Binder mutations against a DinB family protein

The target is a DinB family protein from Paenibacillus.

Target sequence: MQQTEALLEAWLKQRAILEKLLLPIPDHHAGFAPWDGAMTVSELAQHIGASADMFIRLAKTGEGQIGMPPTIECASMKEVRRIVQEWTAKTTEMFKTLTAEDLKTVYHSPFPNLDGPRSKLVRLVIDHEIHHKGQLFVYARMLGVQELPFPL

Starting minibinder sequence: SFYPPDLDGPEMQEQMRSMVDFVEKKQAAGAGPEYETEAGVRPVFWKLVVELANRYGLSHAQDEDALERVMAEYRARKAQ

Here is the predicted structure of the unmutated complex.
């Protein structure tokens, strides 16, 4: 199995868990945050989607983005799940275009986690997904959700 | 973190200083025409702010504030 295919499978595994995690969250809790100033369920889920897309696109192109897409205000978890699924489809399309040459190409950054072979950007996406997905498991528990998928 | 970051906090200030250090090293190395003017480096700083934003979960409004803070640090160093 080529490195690019292994990384795609690893990321899709984490994204699939995220999508399953969002299913049992009650529809009216898209705006839930555990305390004042924290990201809401909607904001955190969208951050995961947008961030993964940005860094995969950076791994492919080596070029920065002009800006971030704005976070959409969601009234319902149905809308949150749809937006995440749309990000999954978009990011998967770009991820599949990555080549071994892309991953070996150096990206220069002041940020150590980004500086080096572009494979570091792809690994950041996976680590970042796991990190924030873990936060959403805590949110779901705080909301009283009893049955959640295995986290890894 | 659970929070959008505090742009006045020491961690964010350190990240912003690292961005300016990076650009100054590129300037010292003669990296390209975009590094020769303030107008040229502004898009470079914007790219770095976007990367920071995606790493830390900055709000849309914080992105622009972060850019202006980085640009202020850059100008302050050039004035020295």

All structures and effects on binding are a prediction model's estimates, presumably reasonable but not measured.

1. The first mutant changes Leu48 to Val in the binder's second helix, where the leucine rests against Pro110 in a target loop. Predicted binding is weaker, and the starting design remains the running best. The mutant cannot be placed on the target with confidence, so its contacts are unknown. Valine is shorter and less suited to a helix, and either property could matter.

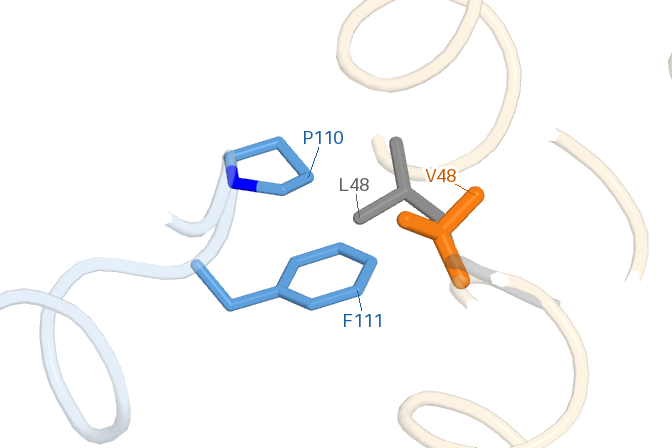
Binder Leu48 to Val, with the old side chain in gray, the new one in orange, and target Pro110 and Phe111 in blue. The close-ups each come from a single predicted structure, whose polar contacts are dashed; the text counts only contacts that most of the models share.

2. Further along the same helix, the mutation is Asn54 to Ala. The asparagine lies against target Ser51, Met54, Phe55 and Met68, with backbone hydrogen bonds to target His47, Ser51 and His128. Predicted binding is stronger, making this the running best. Alanine keeps all four packing partners without those hydrogen bonds, while binder Arg55 gains target Leu124 and binder Glu51 loses target Met54. This largely nonpolar patch probably accepts a methyl group more readily than a polar amide.

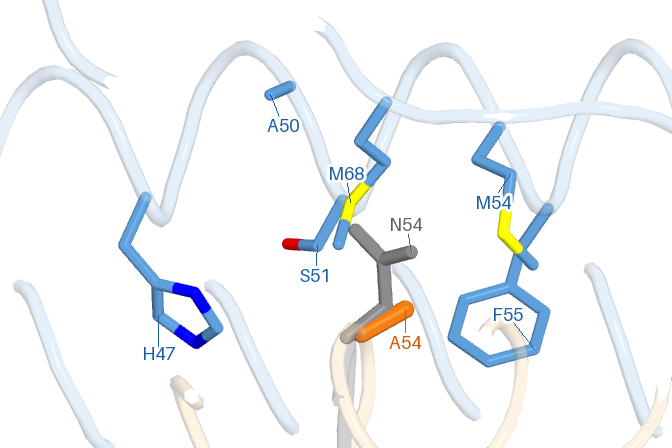
Binder Asn54 to Ala among target His47, Ser51, Met54, Phe55 and Met68.

3. Ala53 to Ile enlarges a residue of the binder's second helix that only grazes target His47 and Met68. The mutant is predicted to bind far more weakly, so alanine stays. No reliable complex emerges. A lightly contacting residue does not always have room to grow, and the branched isoleucine may crowd its surroundings.

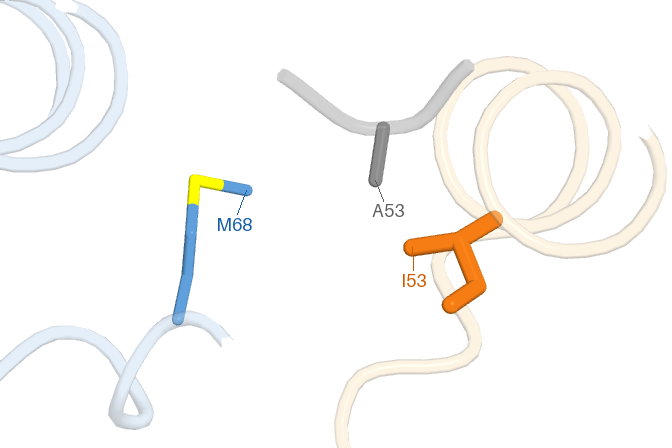
Binder Ala53 to Ile, overlaid on the earlier design's pose beside target Met68.

4. Lys47 to Leu removes a charge from the binder's second helix, where the lysine brushes target Gly64, Gln65 and Tyr107. Predicted binding weakens sharply, and the running best is unchanged. The mutant's placement is uncertain, and the lysine's sparse contacts do not explain so large an effect.

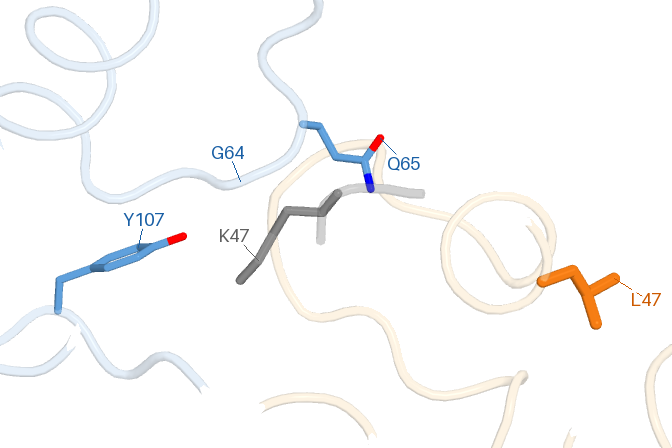
Binder Lys47 to Leu on the earlier design's pose, with target Gly64, Gln65 and Tyr107.

5. This mutant pairs Ala53 to Ile with Arg55 to Tyr in the binder's second helix. The alanine makes faint contact with target His47 and Met68, while the arginine lies along target Phe55, Phe111, Leu114 and Leu124. Far weaker binding is predicted, and neither mutation is kept. There is no dependable structure to inspect. Since the isoleucine alone already causes a large loss, the pair says little about tyrosine.

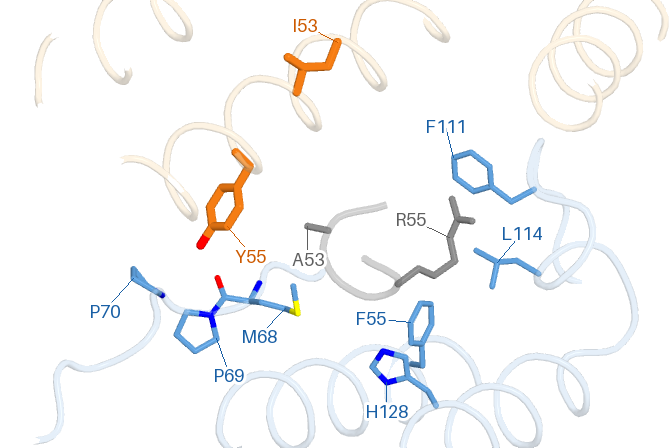
Binder Ala53 to Ile and Arg55 to Tyr on the earlier design's pose, near target Phe55, Met68, Phe111 and Leu114.

6. Arg55 to Leu changes that same binder arginine, which contacts target Phe55, Phe111, Leu114 and Leu124. Binding is predicted to strengthen, and leucine is carried forward. It sits against target Phe55 and Leu124, and binder Leu52 now reaches target Phe111. Although leucine touches fewer residues, the patch is hydrophobic, so the likely benefit is covering it without having to strip water from a charged group.

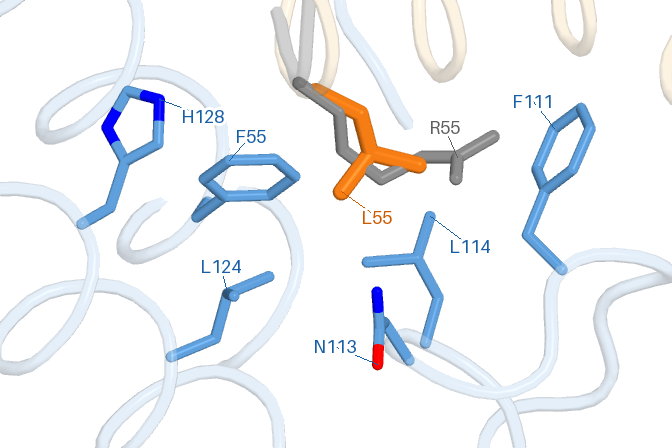
Binder Arg55 to Leu, with target Phe55, Phe111, Leu114 and Leu124.

7. In the binder's N-terminal loop, Tyr3 to His replaces a ring that lies against target Trp35, Gly37 and Ala38. The result is stronger predicted binding and a new running best. Histidine retains those contacts and adds hydrogen bonds to target Trp35 and the backbone of target Gly37. Its compact ring, whose nitrogens can donate or accept hydrogen bonds, appears to suit both the shape and the polar groups of this target loop.

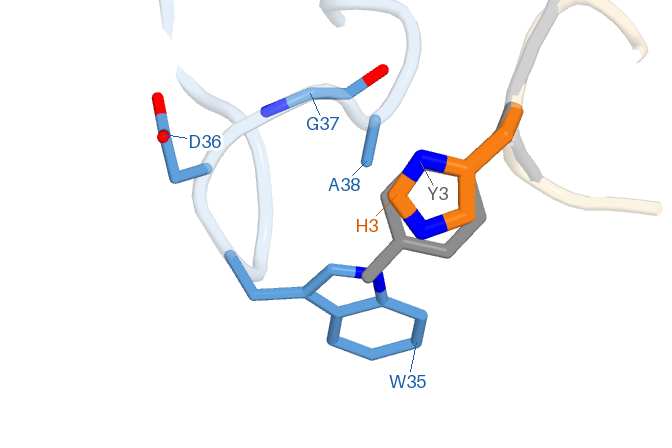
Binder Tyr3 to His beside target Trp35, Asp36, Gly37 and Ala38.

8. Phe22 to Asn alters the binder's first helix, where the phenyl ring spans target His108, Ser109 and Pro110. Predicted binding is much weaker, so phenylalanine remains. Asparagine reaches only the proline, although binder Trp46 picks up target Gly67 elsewhere. Aromatic rings pack well against proline and flat stretches of backbone, and a small amide probably leaves too much of this loop uncovered.

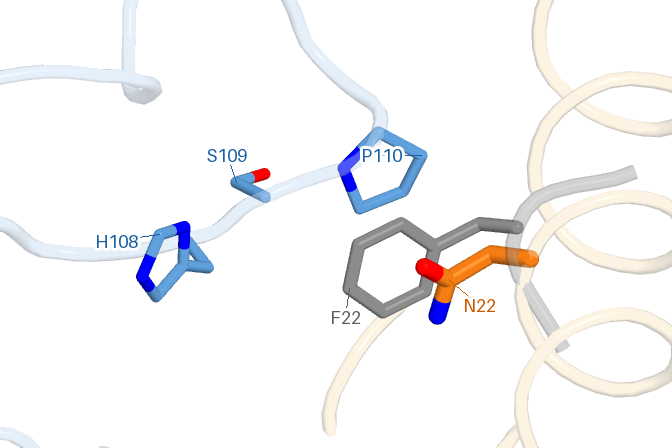
Binder Phe22 to Asn facing target His108, Ser109 and Pro110.

9. In the binder's third helix, His60 to Glu replaces a side chain resting on target Pro70. Predicted binding is essentially unchanged, and the running best keeps histidine. Glutamate only skims target Pro70 and Thr71. Binder Val50 gains target Met68, while binder Glu51 loses a hydrogen bond to target Ser109. These shifts may cancel, or the position may simply contribute little.

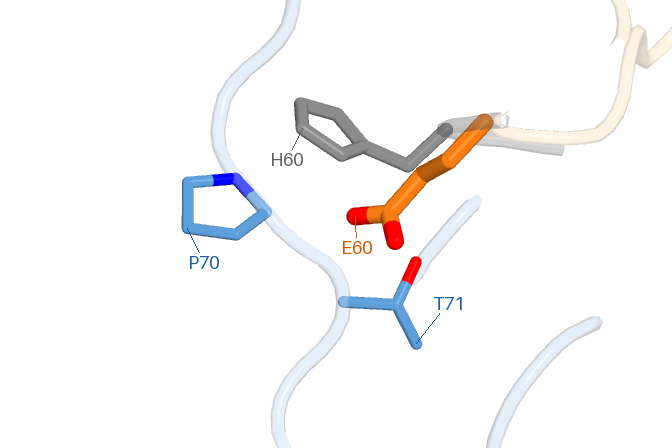
Binder His60 to Glu near target Pro70 and Thr71.

10. His3 to Leu returns to the binder's N-terminal loop, where histidine touches target Trp35, Gly37 and Ala38 and hydrogen-bonds to the first two. Binding comes out weaker in the prediction, and histidine is retained. Leucine still meets target Trp35 and Gly37 but makes neither bond, which suggests that nonpolar bulk alone is not enough here. Farther away, binder Glu51 loses its bond to target Ser109, and binder Ala54 loses contact with target Ser51.

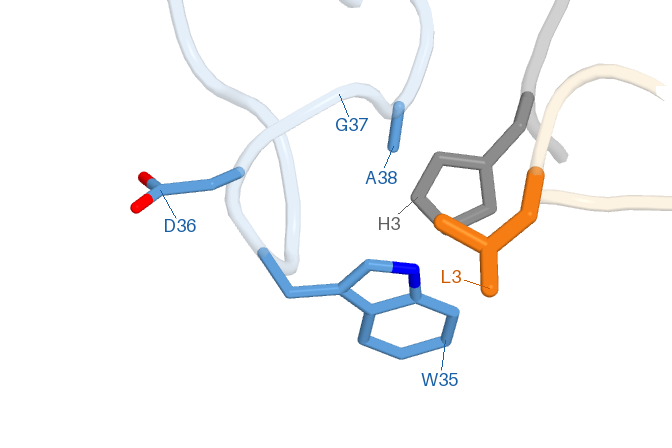
Binder His3 to Leu against the target loop from Trp35 to Ala38.

11. Glu51 to Phe, in the binder's second helix, comes with His60 to Met in its third. The glutamate hydrogen-bonds to target Tyr107 and Ser109 and lies against target Tyr107, Phe111 and Leu114; the histidine touches target Pro70. Together they weaken predicted binding greatly, and both are dropped. The bound arrangement is uncertain. Phenylalanine cannot supply the glutamate's hydrogen bonds, a plausible cause, though its effect cannot be separated from the methionine's.

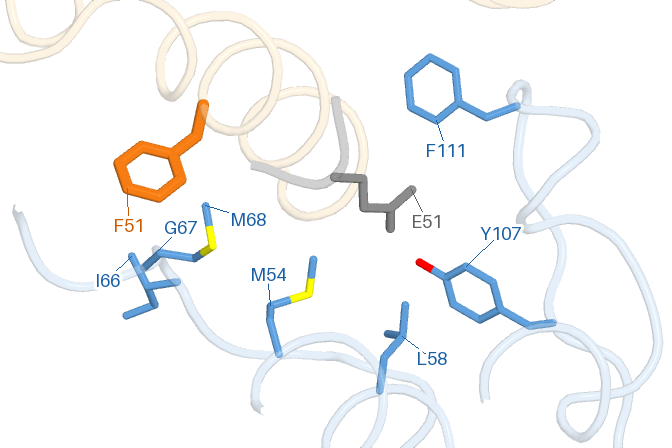
Binder Glu51 to Phe on the earlier design's pose, with target Met54, Leu58, Tyr107 and Phe111.

12. Val50 to Ile adds one carbon to a residue of the binder's second helix that sits against target Gly67. The prediction is for far weaker binding, leaving valine in place. No trustworthy binding geometry results. Packing against glycine brings a side chain close to the target's backbone, so there may be little space for even this addition.

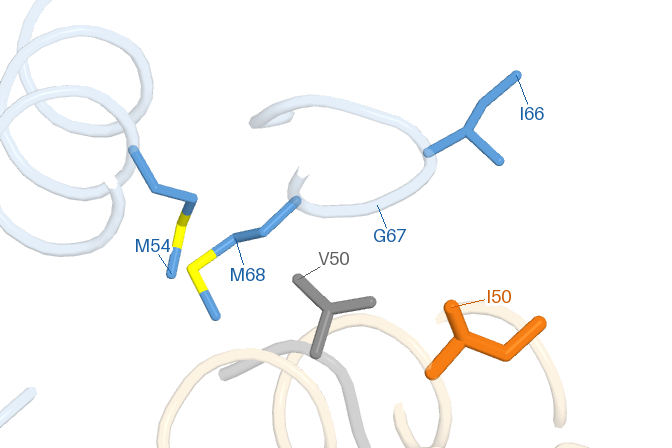
Binder Val50 to Ile on the earlier design's pose, among target Met54, Ile66, Gly67 and Met68.

13. This mutant combines Ser18 to Leu in the binder's first helix with Trp46 to Ala in its second. The serine just reaches target Pro110, while the tryptophan leans on target Ile66 and hydrogen-bonds to its backbone. Predicted binding becomes stronger, and both mutations join the running best. The new side chains make only light contact, leucine with target Pro110 and Pro112, alanine with target Gln65 and Ile66. Binder Val50 gains target Gln65 and Met68, while binder Leu48 loses target Phe111. Removing the bulky ring may let the helix settle against the target loop, but neither mutation is tested alone.

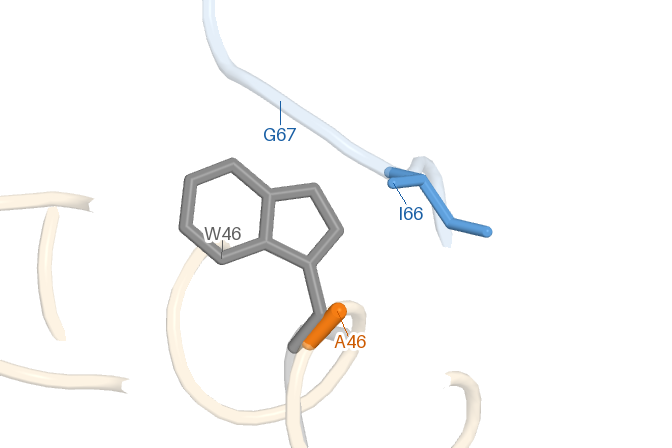
Binder Trp46 to Ala beside target Ile66 and Gly67.

14. Val50 to Ala and Ala54 to Asp lie one turn apart on the binder's second helix. The valine nestles among target Met54, Gln65, Ile66, Gly67 and Met68, and the alanine meets target Ser51 and Phe55. Predicted binding falls steeply, so the running best stands. Binder Ala50 keeps only target Met54 and Gly67. The aspartate contacts target Ser51, Met54, Phe55 and Met68, hydrogen-bonding to that serine and, through its backbone, to target His128. Binder His3 and Glu51 each lose a hydrogen bond. Reduced packing and a charge in nonpolar surroundings could both contribute.

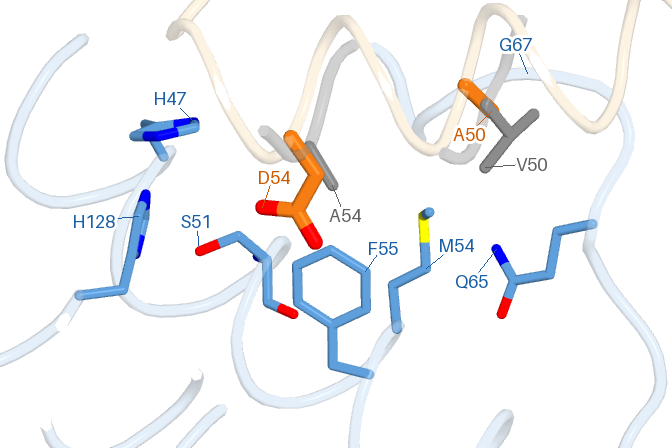
Binder Val50 to Ala and Ala54 to Asp, with target Ser51, Met54, Phe55, Gly67 and His128.

15. Glu51 to Tyr replaces the binder glutamate that bonds to target Tyr107 and Ser109 and also touches target Phe111 and Leu114. The mutant has much weaker predicted binding and is set aside. Tyrosine reaches further, to target Met54, Leu58 and Gly64, and hydrogen-bonds to target Tyr107 and the Gly64 backbone, but the serine bond is gone. Among neighboring shifts, binder Val50 loses target Met54 and binder Leu55 trades target Phe111 for Leu124. The ring seems to win its extra contacts at the expense of the surrounding fit.

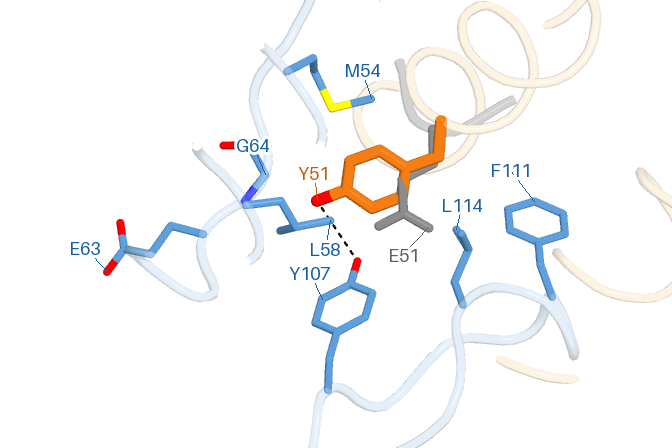
Binder Glu51 to Tyr among target Met54, Leu58, Gly64, Tyr107, Phe111 and Leu114.

16. Phe22 to Leu accompanies Glu51 to Tyr, changing the binder's first and second helices. The phenylalanine covers target His108, Ser109 and Pro110, and the glutamate bonds to target Tyr107 and Ser109. Binding is predicted to be far weaker than for the running best, and neither mutation is adopted. Leucine touches only target Pro110, while tyrosine contacts target Met54 and bonds to the backbone of target Gly64. Binder His3 also loses its bonds to the target backbone. Leucine's reduced coverage resembles asparagine's, but the tyrosine alone could account for the outcome.

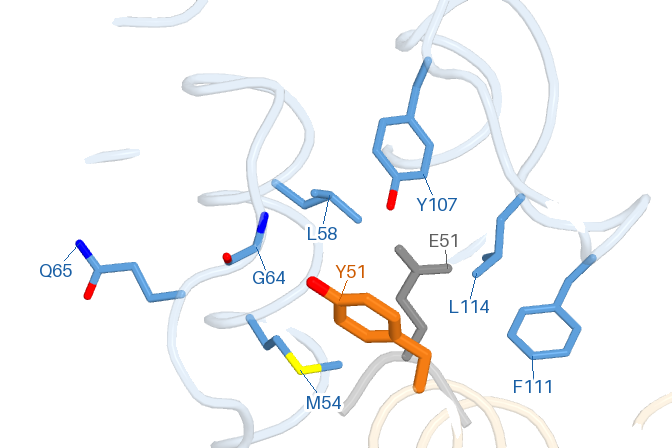
Binder Glu51 to Tyr in the double mutant, with target Met54, Gly64, Gln65 and Tyr107.

17. Leu52 to Glu and Ala54 to Ser make the binder's second helix more polar. The leucine contacts target Phe111, and the alanine target Ser51 and Phe55. Predicted binding is weaker, and the running best holds. Serine keeps alanine's partners, but glutamate hardly reaches target Phe111. Binder Leu55 gives up target Phe55 and Phe111 for Leu124, and binder Glu51 loses its bond to target Ser109. Poorer hydrophobic packing is a likely cause, with each mutation's share unknown.

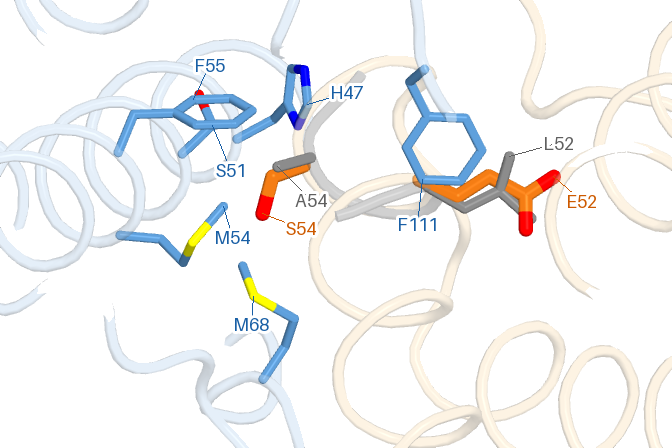
Binder Leu52 to Glu and Ala54 to Ser, near target Ser51, Phe55 and Phe111.

The best design overall is mutant 13, with far stronger predicted binding than the start and a confidently modelled interface. It carries Tyr3 to His, Ser18 to Leu, Trp46 to Ala, Asn54 to Ala and Arg55 to Leu.

Final sequence: SFHPPDLDGPEMQEQMRLMVDFVEKKQAAGAGPEYETEAGVRPVFAKLVVELAALYGLSHAQDEDALERVMAEYRARKAQ

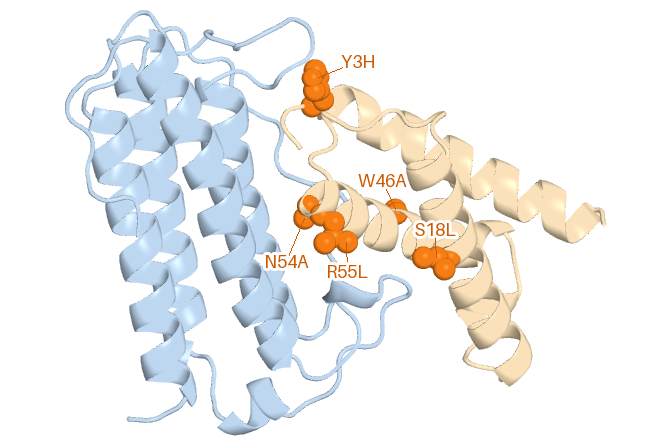
The final complex, with the target in pale blue, the binder in pale orange and side chains that differ from the start as orange spheres.

The predictions favor a binder whose second helix presents closely fitted nonpolar side chains: Leu48 on target Pro110, Val50 against the target loop from Gln65 to Met68, Leu52 on target Phe111, Ala54 against target Ser51 and Phe55, and Leu55 among target Phe55, Phe111 and Leu114. Two charged binder residues are also preferred over the replacements tried: Glu51, which hydrogen-bonds to target Tyr107 and Ser109, and Lys47, beside target Gly64 to Ile66.

Outside that helix, they favor an aromatic ring at binder position 22, across target His108 to Pro110, and a hydrogen-bonding histidine at position 3, by target Trp35. Binder Phe2 contacts target Trp35, Gln135 and Tyr139, and binder Gln15 and Met19 contact target Phe111, though none of the three is varied. Binder Leu18 and Ala46 are favored as a pair, and position 60 tolerates glutamate.

The predictions argue against isoleucine at binder positions 50 and 53, aromatic rings at 51, and smaller side chains at 22 and 48. They also disfavor polar or charged groups at binder positions 54 and 55, and possibly 52, where the target's surface is mostly hydrophobic.